# Side-chain replacements in a minibinder against a DUF3313 protein

The target is a DUF3313 domain-containing protein from Rhodobacterales.

Target sequence: MLRYFFMLACLCIFTACERASELTKSPDPLGDFSLGYSVVVAPHPVAGPMSRPASDDEWIAAVKKALDQRFERYEGDKLYHIAVSVDGFMLAKPGIPVLLSPKSALILNATIWDDAAGVKLNDKPHQIAVIESLTTKTLIGSGLTMSRRAQLENLSRNAALSVERWMTSMMVEKRWFGGVSKSAER

Starting binder and first baseline: MNLSDRELILIFKANSKEEKRRVIKFLIRFFKSEKEHAEDLKEEFKAQLEEAKRNGDSEEDIAEIEALIARSEITIRDYKEYTERFKRELKEL

Structure prediction before any mutation:
Amino acid sequence: MLRYFFMLACLCIFTACERASELTKSPDPLGDFSLGYSVVVAPHPVAGPMSRPASDDEWIAAVKKALDQRFERYEGDKLYHIAVSVDGFMLAKPGIPVLLSPKSALILNATIWDDAAGVKLNDKPHQIAVIESLTTKTLIGSGLTMSRRAQLENLSRNAALSVERWMTSMMVEKRWFGGVSKSAER
Amino acid sequence: MNLSDRELILIFKANSKEEKRRVIKFLIRFFKSEKEHAEDLKEEFKAQLEEAKRNGDSEEDIAEIEALIARSEITIRDYKEYTERFKRELKEL
């Protein structure tokens, strides 16, 4: 399992600094989506080798907060539930050789539920792997040795963004949430 | 803090009897679904364990896979218990 989580998590694409300002804007509609419940569980997530520690409760709180902040912005006509399992993480330690480009990661499995129909939209949980390389901005601006909490919160915010991107793609590809609405263009 | 305690807090904060019923029904479906996923993972890890033993993989690699199986078994047991507790809570509502 540990090899699977971190082998899958090795793909790297990052933009960390603009995400907080993004949440103050009204989003483009996600079809008829509005948030019902957000549920986060963390059944003993696997910590990567030499990871800084994080408790189950810390992950549950941070991921739930990030999901709520992102998805409570939507005002669609139907309720959907977002359910997430936190399955693995890696919080890169300060002082590990920078030439190795240490990475932080969060591995989740997500399911989206249609409240009215009482069914899942995706048949199996969808794995989301959030991978972040330490950048000069992250290291200098955050005070890396004092920023374990900041790493955890940043990964959680990026995880919520990744869930949103996946849901958007499923709206387009599989017409989740009623699909892209042409009547909403005005 | 265990998973059932957090979900009981969600039910306790519900504003109405009807909202409590809806939350409990959703939680029952969610934990059944998560139990099924954990069962699938357990079977996948059991297959990986058999292959690792045949390939002569290290004792550390084998122990890691065995730990994943044990975690899956704990998750399956816990989620079955949560489902049963929420079904009882639903009947009493």

Nothing here was measured: all structures and effects on binding are computed predictions.

1. S33W replaces a helix 2 serine that lies against target W113 and K120 and hydrogen-bonds to the lysine. The mutant is predicted to bind far less avidly than the baseline and is dropped. No reliable bound structure emerges, perhaps because an indole is too bulky here and cannot reproduce the hydroxyl's bond.

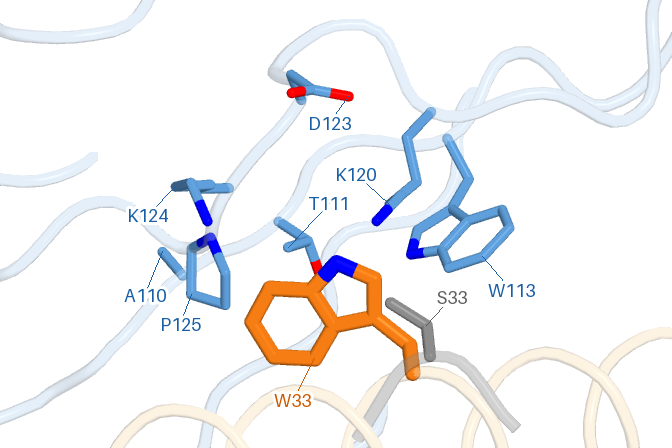
S33W overlaid on the baseline pose, with the old side chain gray, the new one orange and target residues, including W113 and K120, blue. Here and below, any dashes link polar atoms that lie close in one sampled model; the discussion ignores those that don't recur across predictions.

2. F26V and E34D alter helix 2, where F26 nestles among target Y37, V39, H81 and W113, and E34 grazes target S85, T111 and P125. After both replacements, the binder is expected to hold on far more loosely, so neither is kept. Its placement is uncertain. Valine probably cannot fill the ring's space, though the shorter acid may also contribute.

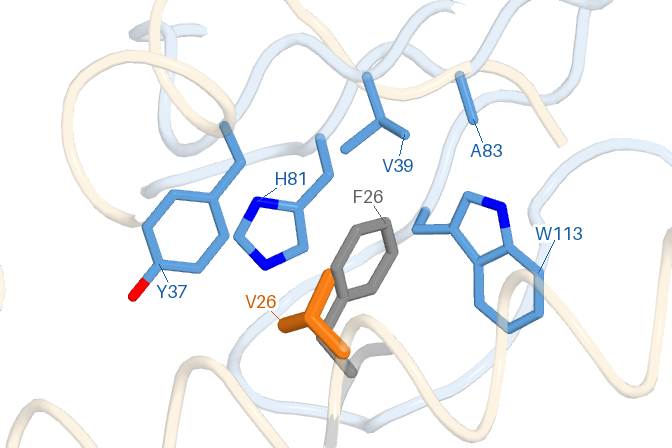
F26V overlaid on the baseline pose, among target Y37, V39, H81 and W113.

3. Q48L changes a helix 2 glutamine with no lasting target contact. Swap it in and predicted binding ends up much like that of the baseline, which stays. Leucine finds no steady partner either, suggesting that added hydrophobicity needs a surface to bury against.

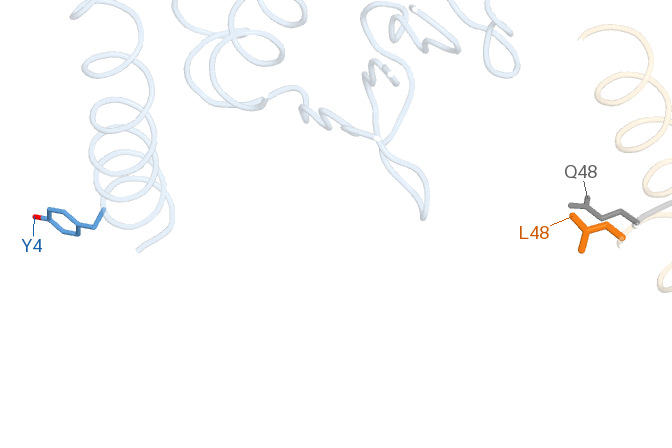
Q48L, shown with target Y4.

4. F30Q removes a helix 2 ring resting on target strand residues V39, V41 and A83, while E34R reverses a charge at the rim. This mutant should, by prediction, bind far less avidly and is discarded. It has no dependable pose. An amide on a nonpolar patch is a plausible cost, but this pair cannot separate the two effects.

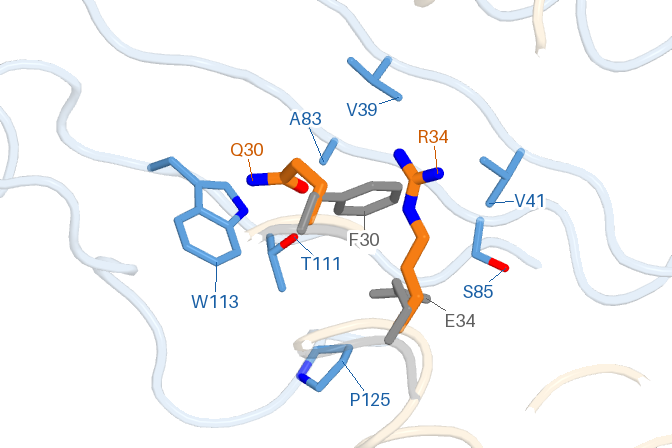
F30Q and E34R overlaid on the baseline pose, near target V39, V41, A83 and S85.

5. V23L enlarges a helix 2 residue touching target Y37, and F26H changes the ring lying against target Y37, V39, H81 and W113. Afterward, the modelled grip is far looser, and the baseline stands. The complex is too uncertain to read. Histidine may be too polar for this site, leucine may crowd the tyrosine, or both.

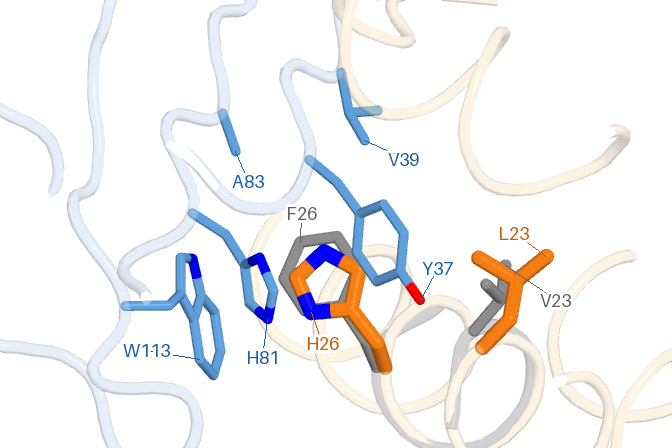
F26H and V23L overlaid on the baseline pose, beside target Y37, V39, H81 and W113.

6. A38S and Q48E affect helix 2 residues that make no persistent contact with the target. With these swapped in, computed binding is about the same, and neither is retained. The new side chains also stay unengaged, which probably explains why extra polarity matters little.

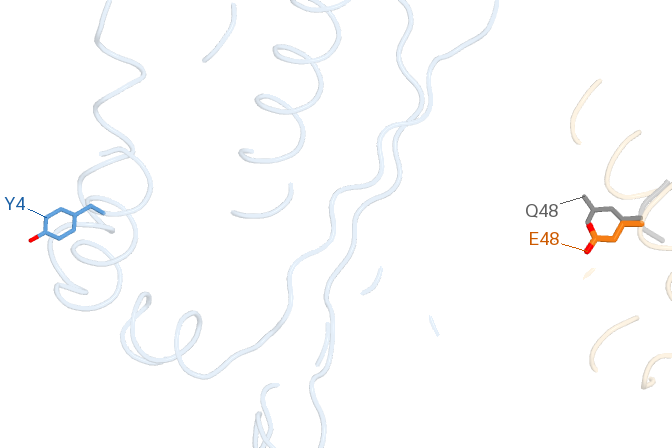
Q48E, shown with target Y4.

7. F30Q now comes alone, replacing the ring that covers target V39, V41 and A83. The mutant is expected to bind less avidly than the baseline and is set aside. Although no trustworthy pose results, the loss suggests that this patch prefers a nonpolar partner. The larger drop in mutant 4 implies that E34R does additional harm there.

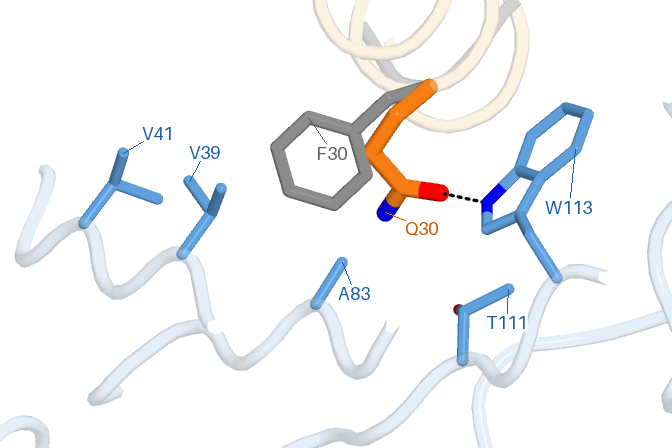
F30Q beside target V39, V41 and A83.

8. L68F and R71N lie in helix 3. Binder L68 brushes target V46, while R71 leans on that valine and hydrogen-bonds to the backbone of target P43 and H44. After the replacements, the binder is predicted to hold about as tightly, so the baseline remains. F68 rests on target V46, N71 meets target H44, and binder E19 gains a hydrogen bond to target Y37. These gains may offset the lost arginine bonds.

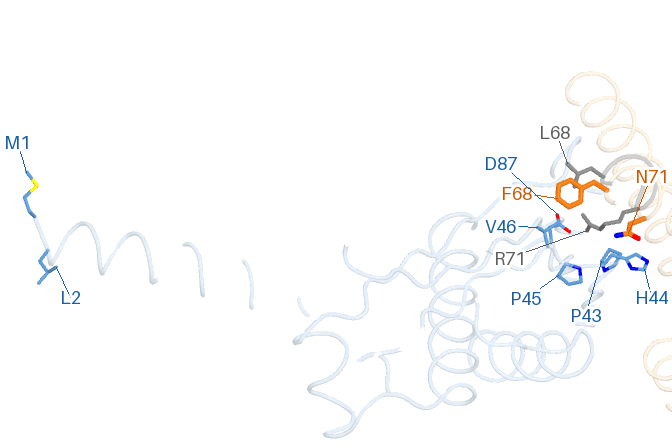
R71N and L68F with target P43, H44, P45 and V46.

9. M1H changes the binder's first residue, which skims target D57, and S33I removes the serine that touches target W113 and bonds to K120. Swap in both and the model gives a far weaker binder, which is dropped. No clear docking position remains. Together with S33W, this hints that position 33 needs something small and polar, although M1H could share the blame.

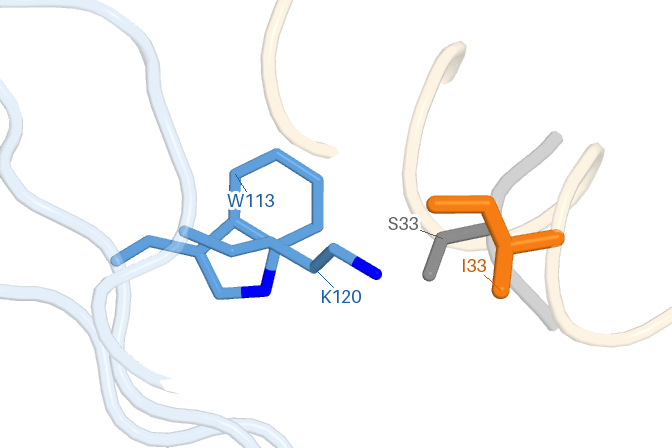
S33I beside target W113 and K120.

10. F30A trims the ring over target V39, V41 and A83 to a methyl group, and Q48E changes a residue without steady contacts. The mutant is predicted to bind far less avidly and is not kept. Its pose is unreliable. Since Q48E is tolerated in mutant 6, the likelier cause is that alanine leaves the nonpolar patch uncovered.

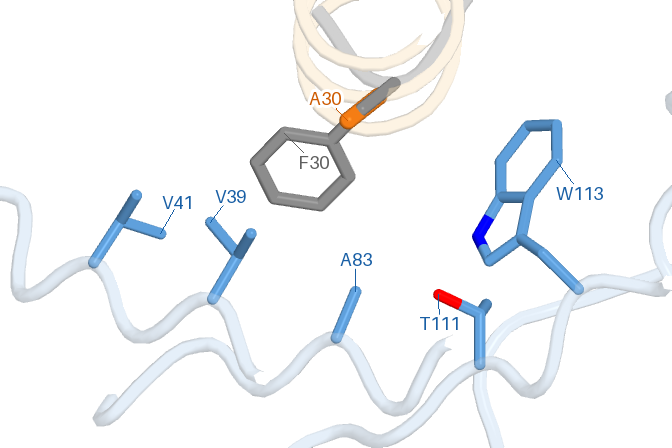
F30A overlaid on the baseline pose, facing target V39, V41 and A83.

11. F30W replaces the same phenylalanine on target V39, V41 and A83. After F30W, the binder is expected to hold on far more tightly, and it becomes the baseline. Tryptophan keeps those partners and reaches target V84 and W113, so its broader ring probably covers the strands more fully. Elsewhere, binder L27, I74 and D78 pick up target V39, H44 and P43, respectively, while binder R6 leaves target I60 and binder F26 leaves target V39.

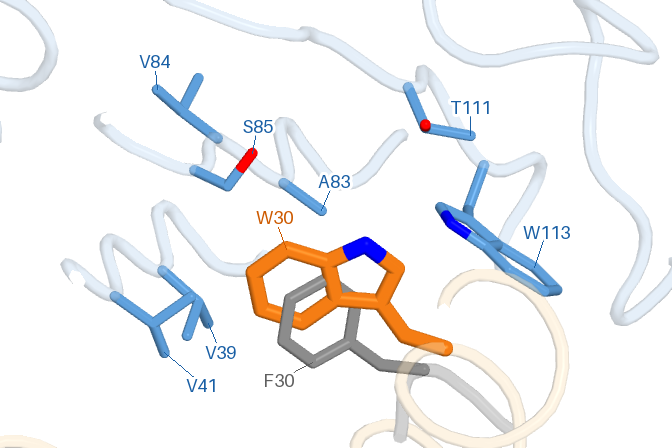
F30W with target V39, V41, A83, V84 and W113.

12. H37Y exchanges a helix 2 ring that sits against target loop residue P125. Swap it in and predicted affinity roughly matches that of the W30 baseline, which is retained. Tyrosine keeps the proline contact and adds target K124, but an extra touch on a flexible lysine may be worth little.

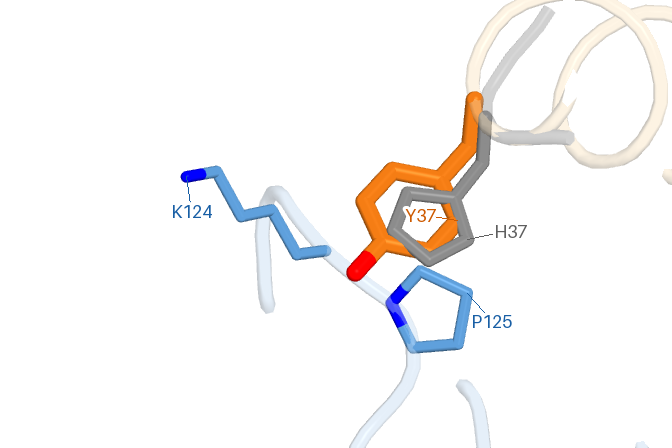
H37Y beside target K124 and P125.

13. E7M replaces a helix 1 glutamate in glancing contact with target V39 and V40. The mutant is computed to bind far less avidly and is rejected. Methionine settles on target V39, as does binder F26, and binder R6 regains target I60 and forms a salt bridge with target D57. Meanwhile, binder S33, I74 and D78 lose their packing against target K120, H44 and P43, respectively. This mixed exchange does not readily explain so large a loss.

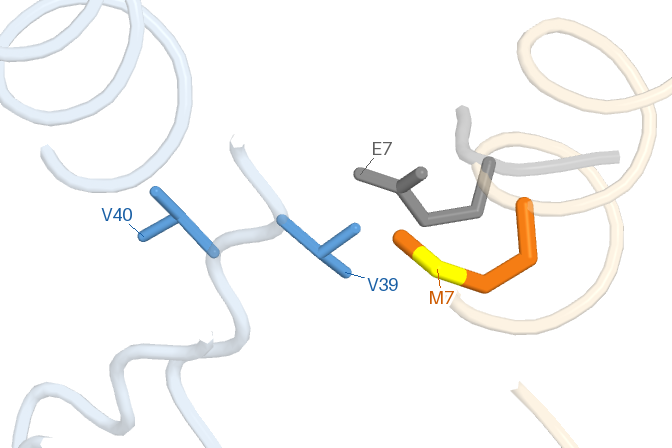
E7M beside target V39 and V40.

14. I9Q changes a helix 1 residue with no stable target contact, and V23G strips away the side chain touching target Y37. After both, the binder is predicted to hold more tightly and becomes the baseline. The G23 backbone hydrogen-bonds to target Y37, while Q9 has no steady partner. Binder I11 gains target V39 and K64, binder F12 gains target Y37, and binder R71 loses target V46. Glycine may make room around the tyrosine, but neither replacement is tested alone.

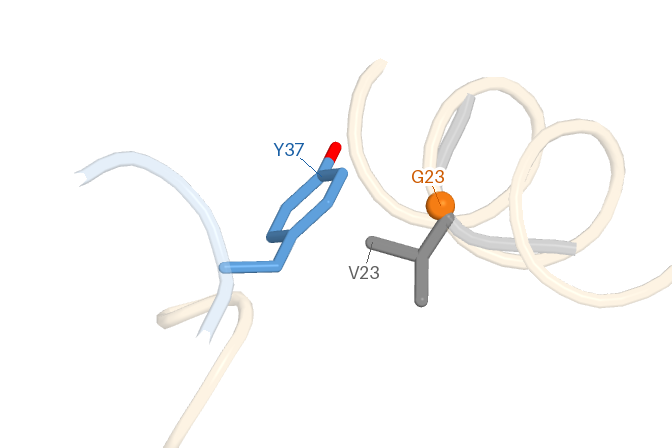
V23G beside target Y37.

15. R6I and L10I alter helix 1 residues that lack steady target contacts in the current baseline. Swap them in and the result is a stronger predicted binder, so both are kept. The pose shifts, placing I6 on target V39 and I10 on target Y37. Binder M1, N2 and D5 reach target V41, D57 and K64, respectively, while binder I11 and F12 give up their recent contacts. The isoleucines may together offer a better-fitting nonpolar face, though their separate contributions are unknown.

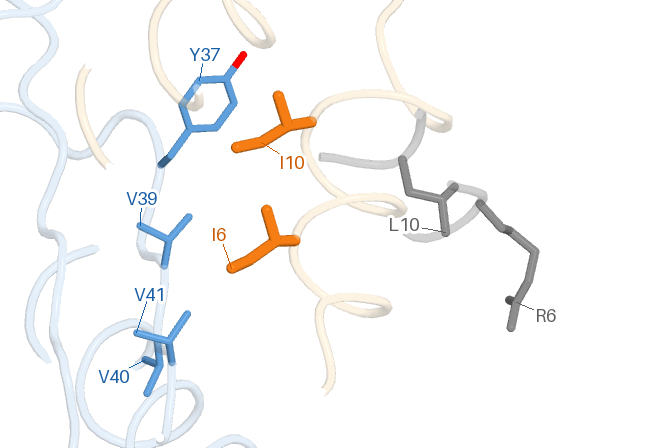
R6I and L10I near target Y37 and V39, with the previous binder overlaid on the new pose.

The best design overall carries R6I, I9Q, L10I, V23G and F30W, and is predicted to bind far better than the starting binder, with a confidently modelled interface.

Final sequence: MNLSDIELQIIFKANSKEEKRRGIKFLIRWFKSEKEHAEDLKEEFKAQLEEAKRNGDSEEDIAEIEALIARSEITIRDYKEYTERFKRELKEL

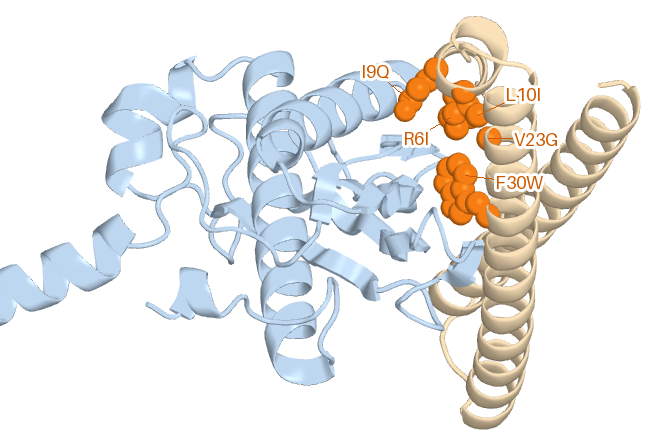
The whole final complex, with the target pale blue, the binder pale orange and side chains that differ from the start as orange spheres.

The predictions favor a binder that lays large aromatic side chains from helix 2 across the target's strands. The clearest case is binder position 30, over target V39, V41, A83 and W113, where tryptophan outperforms phenylalanine and glutamine falls short of both. Paired replacements also suggest keeping binder F26 against target Y37, V39, H81 and W113. Nearby, binder position 33 appears to need a small side chain, such as serine, that can hydrogen-bond to target K120.

Around this core, the predictions favor binder I6 with I10, covering target V39 and Y37, and binder G23 with Q9. In the final pose, Q9 touches target Y37 and bonds to the backbone of target S38. Binder R22 and R71 form salt bridges with target D115 and D87, respectively, though neither bridge is shown to be essential.

The replacements tried at binder positions 37, 38 and 48 offer little predicted gain. The choices to avoid are small or polar residues at 30 and probably 26, bulk at 33, methionine at 7 and possibly arginine at 34.